Biochemist: What surface does this minibinder cover on its target, an antibiotic biosynthesis monooxygenase from Actinomycetes?

Target: MVYAYIQDVPIGEELYSRIIEGLGPQPLEGSLLHLCVRRDDGGLRYIDVWESEAHCARAFEERIHPAVDAAFAGARPGEPTIQHLDVVHAMGSLLVEKDS

Starting binder: SKVEVLVTITRKAIFVYVYRASRHKGGGVTDTFINMVEKPLLPSEFTPRGVRRELKKALRRAIREVRGNPEAVRALRELLAQR

Structure prediction before any mutation:
């Protein structure tokens, strides 16, 4: 089943843009949805849906953490807050349902 | 670019995400957020019939919240018609 969460990160859009540039044009394998939303406090909120937890873990290890490290020059500003979503069913134009 | 809808359902809530899909979905490009509805579910509502009913309500609420965006309304109505 899909792996989904809402994650608040204490970074601004400028740094986010550098991370996105560092990831390059190649799709993140298993990413179904990534939304970046402004918070009132100047930080950002990600809404992420992955095909599986394993896809998420792999993308972070191989692609996302390196891009973040490069953008921060090795120093990170703070700890994110994560709300995991225990999804039992998903539907939409991005998804091919597998379970039934 | 196209407006798309994703629904995720947990035992505690139905989430409806409305967004504009990017033509280019590489790591450097993200979809554009339009709206999100979170509709809580009571334990008694987490049944096949209850979820269908509450999903329709969540979709109708999403339609009201994006009523200024005809493309988003159309995408939500298409999904609602399937239910």
């Amino acid at each position: 089943m899909v792996y989904a969460y809402i994650q608040d990160v204490p970074i601004g859009e400028e740094l986010y843009s550098r991370i996105i540039e560092g990831l390059g044009p190649q799709p993140l394998e298993g990413s179904l949805l990534h939304l970046c939303v402004r918070r009132d406090d100047g930080g950002l909120r990600y809404i992420d849906v992955w095909e599986s937890e394993a896809h998420c873990a792999r993308a972070f290890e191989e692609r996302i953490h390196p891009a973040v490290d490069a953008a921060f020059a090795g120093a990170r500003p703070g700890e994110p807050t994560i709300q995991h979503l225990d999804v039992v069913h998903a539907m939409g134009s991005l998804l091919v349902e597998k379970d039934s | 670019s196209k407006v798309e809808v994703l629904v995720t359902i947990t035992r505690k809530a139905i989430f409806v995400y409305v967004y504009r899909a990017s033509r280019h979905k590489g790591g450097g490009v993200t979809d554009t957020f339009i709206n999100m509805v979170e509709k809580p579910l009571l334990p008694s509502e987490f049944t096949p019939r209850g979820v269908r009913r509450e999903l329709k309500k969540a979709l109708r609420r999403a339609i009201r919240e994006v009523r200024g965006n005809p493309e988003a309304v159309r995408a939500l109505r298409e999904l609602l018609a399937q239910r």

Structural biologist: It covers a largely hydrophobic stretch of β-sheet, and its first strand pairs with the target strand running from V88 to M91. All structures and binding effects here are predictions from modelled interfaces, not measurements.

Biochemist: If the binder acquires T8L, which way does binding move?

Structural biologist: Sharply upward, the prediction says. On the first strand, both threonine and leucine rest against target V87, and neighbouring binder I9 gains contact with target V88. A larger side chain with no hydroxyl probably suits this greasy patch. This becomes the best design so far.

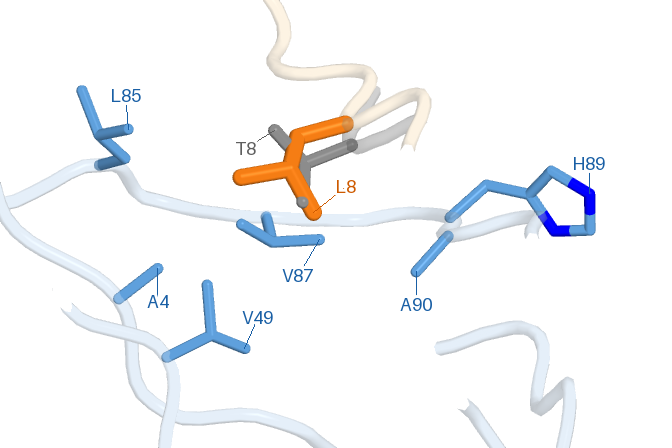
T8L near target V87 and A90, with the old side chain gray, the new one orange and target residues blue. Throughout, dashed lines are the polar contacts of just the one model drawn; the discussion ignores those that don't recur across predictions.

Biochemist: Is the F15I variant going to bind worse?

Structural biologist: Yes, it is predicted to be far worse. On the second strand, isoleucine still meets target L85, but binder T10 loses its contact there. The broad ring may fill space that isoleucine cannot, so F15 stays.

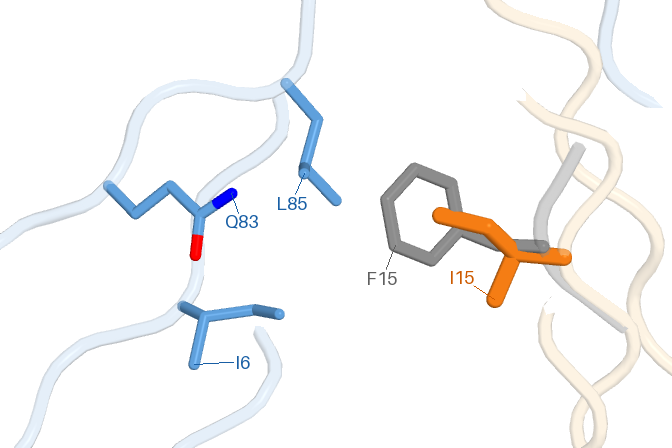
F15I beside target I6, Q83 and L85.

Biochemist: Can you tell me whether K25L makes it a weaker binder?

Structural biologist: Not weaker, just about equivalent in the predictions. Either side chain on this loop only grazes the target around P27, so leucine presumably buries little surface. The substitution is not kept.

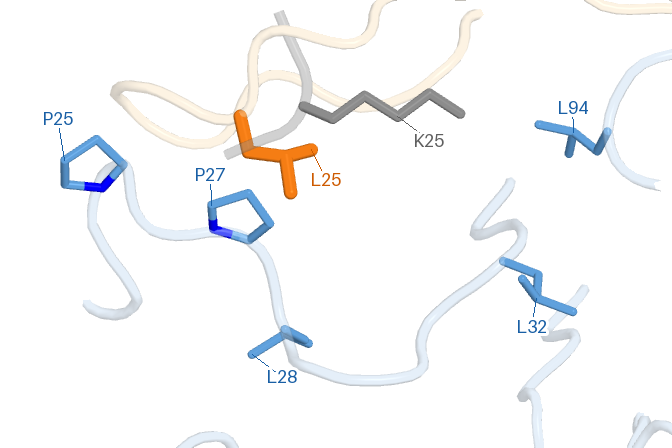
K25L near target P25, P27 and L28.

Biochemist: Suppose the best design so far takes T10Q and F33K together. Where does binding go?

Structural biologist: Steeply downward, by prediction. On the first strand, glutamine keeps threonine's contacts with target L85 and D86 and adds V87. On the third, lysine only brushes target V37, where phenylalanine sits snugly, and the binder shifts position. A charge on that nonpolar patch is a plausible culprit, but the effects cannot be separated. Both are dropped.

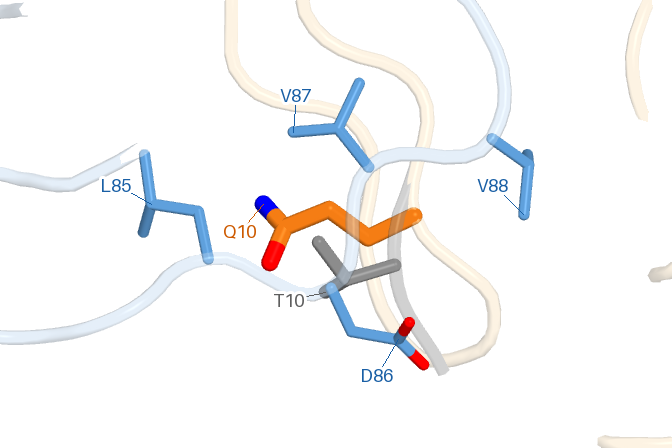
T10Q alongside target L85, D86 and V87.

Biochemist: Will the variant with R11Y and G28Y bind worse?

Structural biologist: Yes, computed binding is worse. Loop residue 11 trades a glancing contact with target D86 for packing against V88. On the third strand, tyrosine 28 leans on target L23 and L28, where glycine hardly touches the surface, but binder G27 loses its backbone hydrogen bonds to target G24 and Q26. The new packing may not repay that loss, and neither is kept.

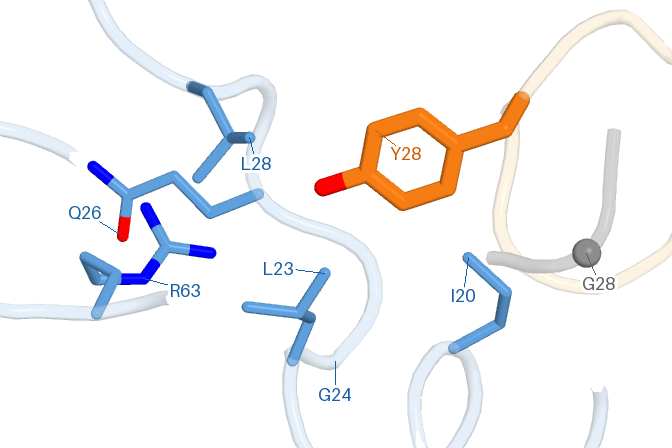
G28Y near target L23, G24, Q26 and L28, with the old binder laid onto the new pose.

Biochemist: Do T10Y and T30L make this a weaker binder?

Structural biologist: Yes, a much weaker one is predicted. Beforehand, T10 lies against target L85 and D86, and third-strand T30 against target H34. The variant cannot be placed reliably, so its contacts are unknown. Either larger side chain might crowd the interface, and both threonines stay.

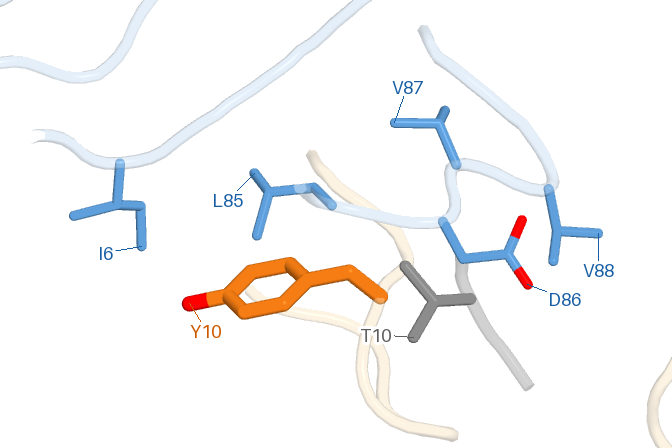
T10Y with target I6, L85 and D86.

Biochemist: With V7Y, which direction would binding take?

Structural biologist: Far downward, as modelled. Both residues pack against target M91 and hydrogen-bond to its backbone, so the contacts don't explain the drop. Valine, whose branched shape generally suits a strand, stays.

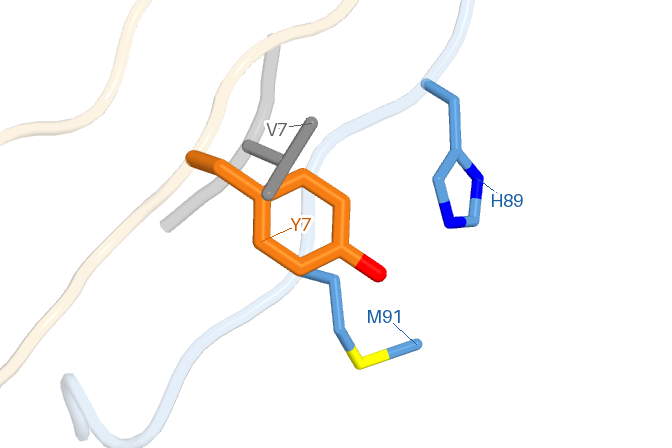
V7Y next to target H89 and M91.

Biochemist: Is a variant carrying R11K and Y17R going to bind worse?

Structural biologist: Yes, far worse is the expectation. R11 only skims target D86, while second-strand Y17 packs against target I47, and no dependable arrangement emerges for the variant. I suspect the charge at 17, facing a nonpolar surface, more than the conservative change at 11, but neither is isolated. Both are discarded.

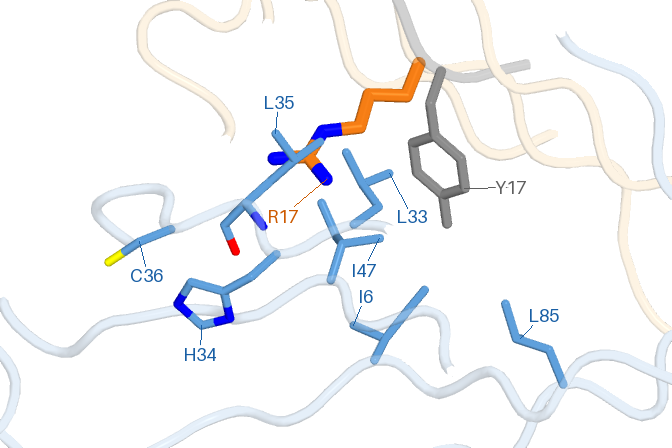
Y17R near target L33, L35 and I47, with the variant laid onto the earlier design's pose.

Biochemist: I wonder whether R83F weakens the binder.

Structural biologist: No, predicted binding is about equal. Arginine and phenylalanine both lie against target M91, and the end of the chain may be too mobile for the difference to matter. R83 remains.

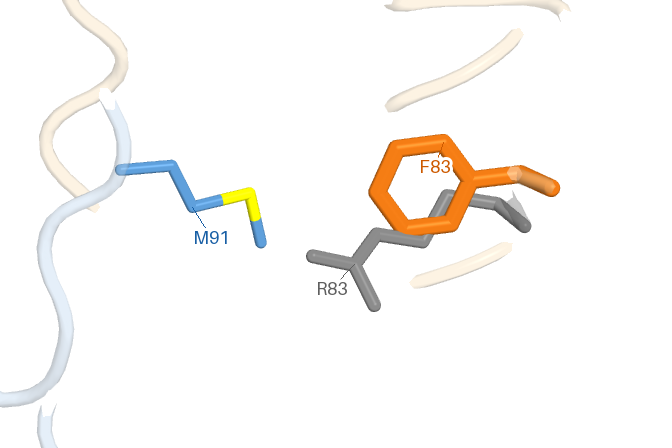
R83F beside target M91.

Biochemist: If the best design so far acquires I9W, where does binding move?

Structural biologist: Downward, in the prediction. This first-strand position keeps its backbone hydrogen bonds to target V88 and H89, but where isoleucine packs against both, tryptophan holds only H89. The bulky ring probably fits awkwardly, and it is not kept.

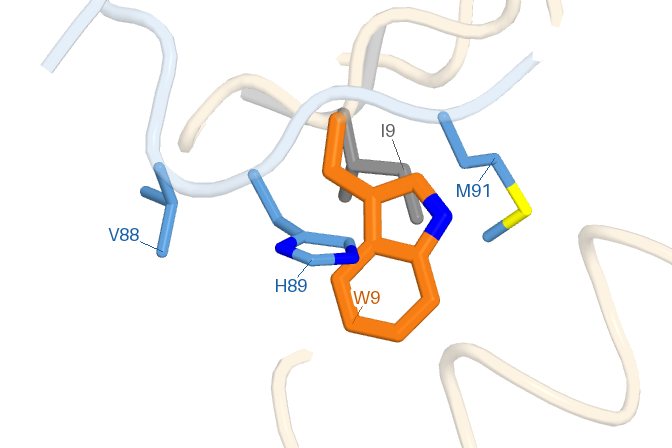
I9W with target V88, H89 and M91.

Biochemist: Will the L79F variant bind worse?

Structural biologist: No, it is predicted to bind far better. Leucine, on the second helix, has no consistent contact with the target, whereas phenylalanine reaches target M91. Binder L8 and F33 also gain contacts with target A90 and L35, respectively. Aromatic rings pack well against methionine, which plausibly explains the gain. This is now the best design so far.

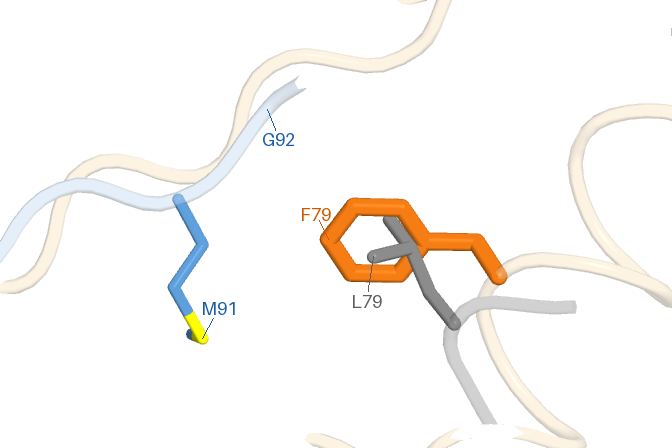
L79F near target M91 and G92.

Biochemist: Does Y19F make it a weaker binder?

Structural biologist: Yes, much weaker as computed. The second-strand ring still meets target L33 and L35 and adds L94, but among other rearrangements binder F33 loses target L35 and I47. The hydroxyl has no evident hydrogen-bond partner on the target, so its role may be indirect. Y19 stays.

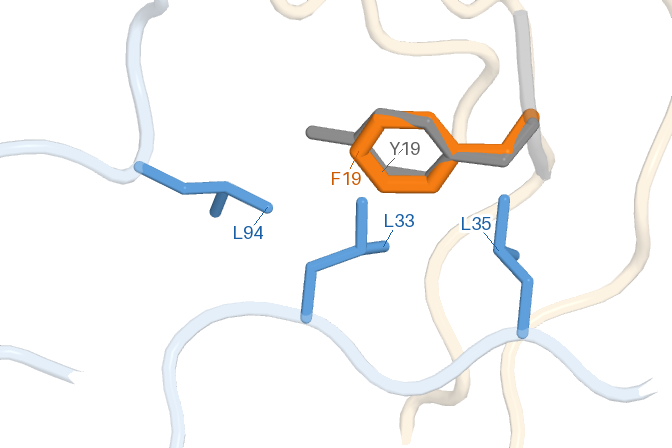
Y19F among target L33, L35 and L94.

Biochemist: And which way would L55N send binding?

Structural biologist: Downward, by prediction. Both residues, on the first helix, make only faint contact with target M91, so the interface offers little explanation. Asparagine favors helices less than leucine and may unsettle the binder's own packing. L55 is retained.

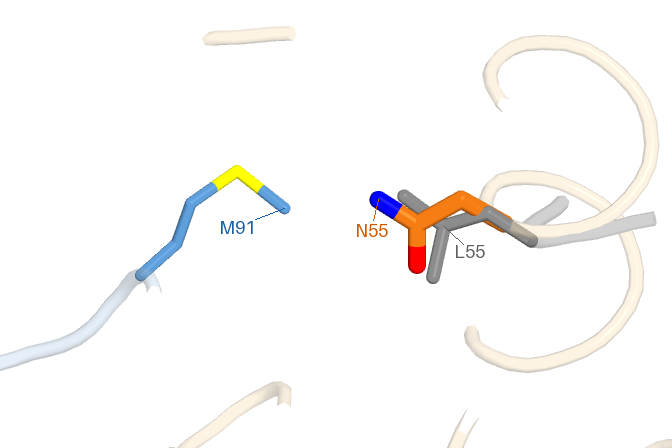
L55N near target M91.

Biochemist: Is the variant with Y17I and A21R going to bind worse?

Structural biologist: No, better, as modelled. Both sit on the second strand. Isoleucine only grazes target L35 and I47, giving up tyrosine's firmer contact with I47. Arginine hydrogen-bonds to the backbone of target L32, where alanine makes no lasting contact. That bond may outweigh the lost packing, though neither substitution can take the credit alone. Both join the best design so far.

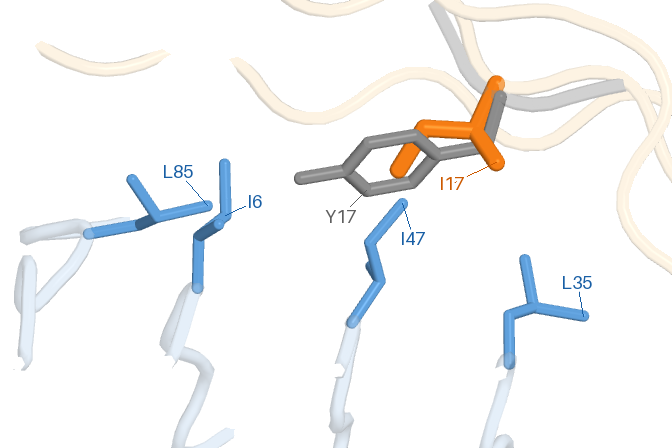
Y17I with target I6, L35, I47 and L85.

Biochemist: Can you tell me if I9A weakens binding?

Structural biologist: It is predicted to stay about the same. Alanine loses the packing against target H89 but keeps the backbone bonds to V88 and H89. Taken with I9W, this suggests that the position works mainly through its backbone and tolerates trimming better than bulk. I9 stays.

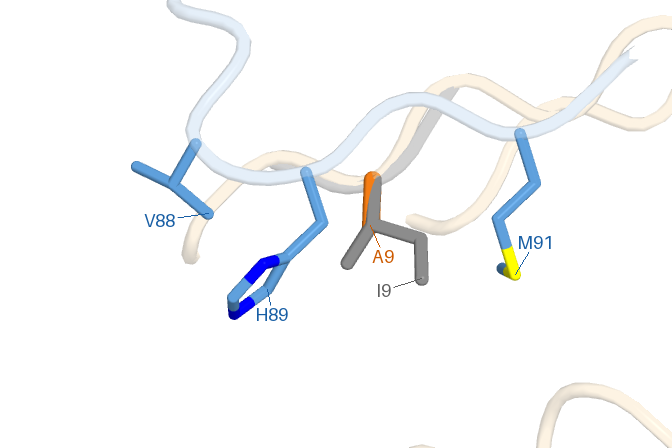
I9A beside target V88, H89 and M91.

Biochemist: If the binder takes L8I, which way does binding move?

Structural biologist: Probably nowhere; the prediction stays flat. Isoleucine keeps the contact with target V87 and adds L85. Either hydrophobic isomer seems to serve where threonine does less well, and L8 is kept.

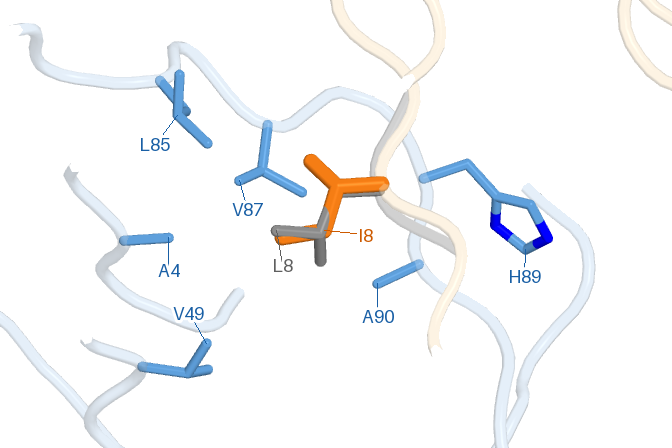
L8I near target L85, V87 and A90.

Biochemist: Which design is best overall?

Structural biologist: The one carrying T8L, Y17I, A21R and L79F. Its interface is modelled with confidence, and it is predicted to bind far better than the start.

Its sequence: SKVEVLVLITRKAIFVIVYRRSRHKGGGVTDTFINMVEKPLLPSEFTPRGVRRELKKALRRAIREVRGNPEAVRALREFLAQR

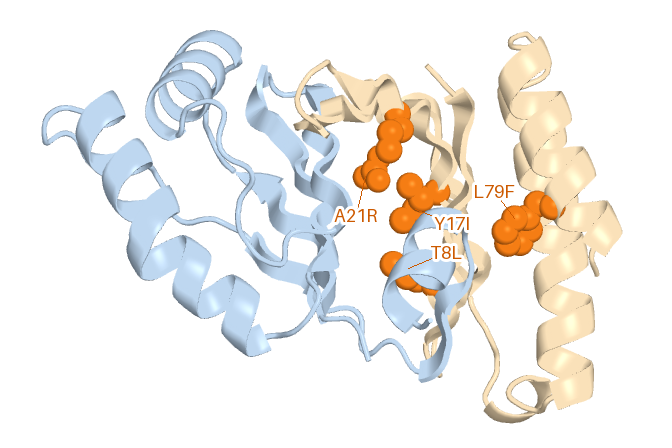
The whole final complex, with the target pale blue, the binder pale orange and side chains that differ from the start as orange spheres.

Biochemist: So what does this target want from a binder?

Structural biologist: The predictions favor a paired strand surrounded by hydrophobic packing. Binder V7 and I9 bond to the backbone of target V88, H89 and M91, with leucine or isoleucine at 8 against target V87 and phenylalanine at 79 against target M91. Across the sheet, they favor binder F15 on target I6 and L85, and binder Y19 on target L33 and L35. Support for binder F33 on target V37, for threonines at 10 and 30, and for I17 with R21 comes from paired substitutions only.

They disfavor large rings at binder positions 7 and 9, isoleucine at 15, phenylalanine at 19 and asparagine at 55. Less certainly, they argue against bulk at 10, 28 or 30, and against positive charges at 17 or 33, which face the target's nonpolar sheet.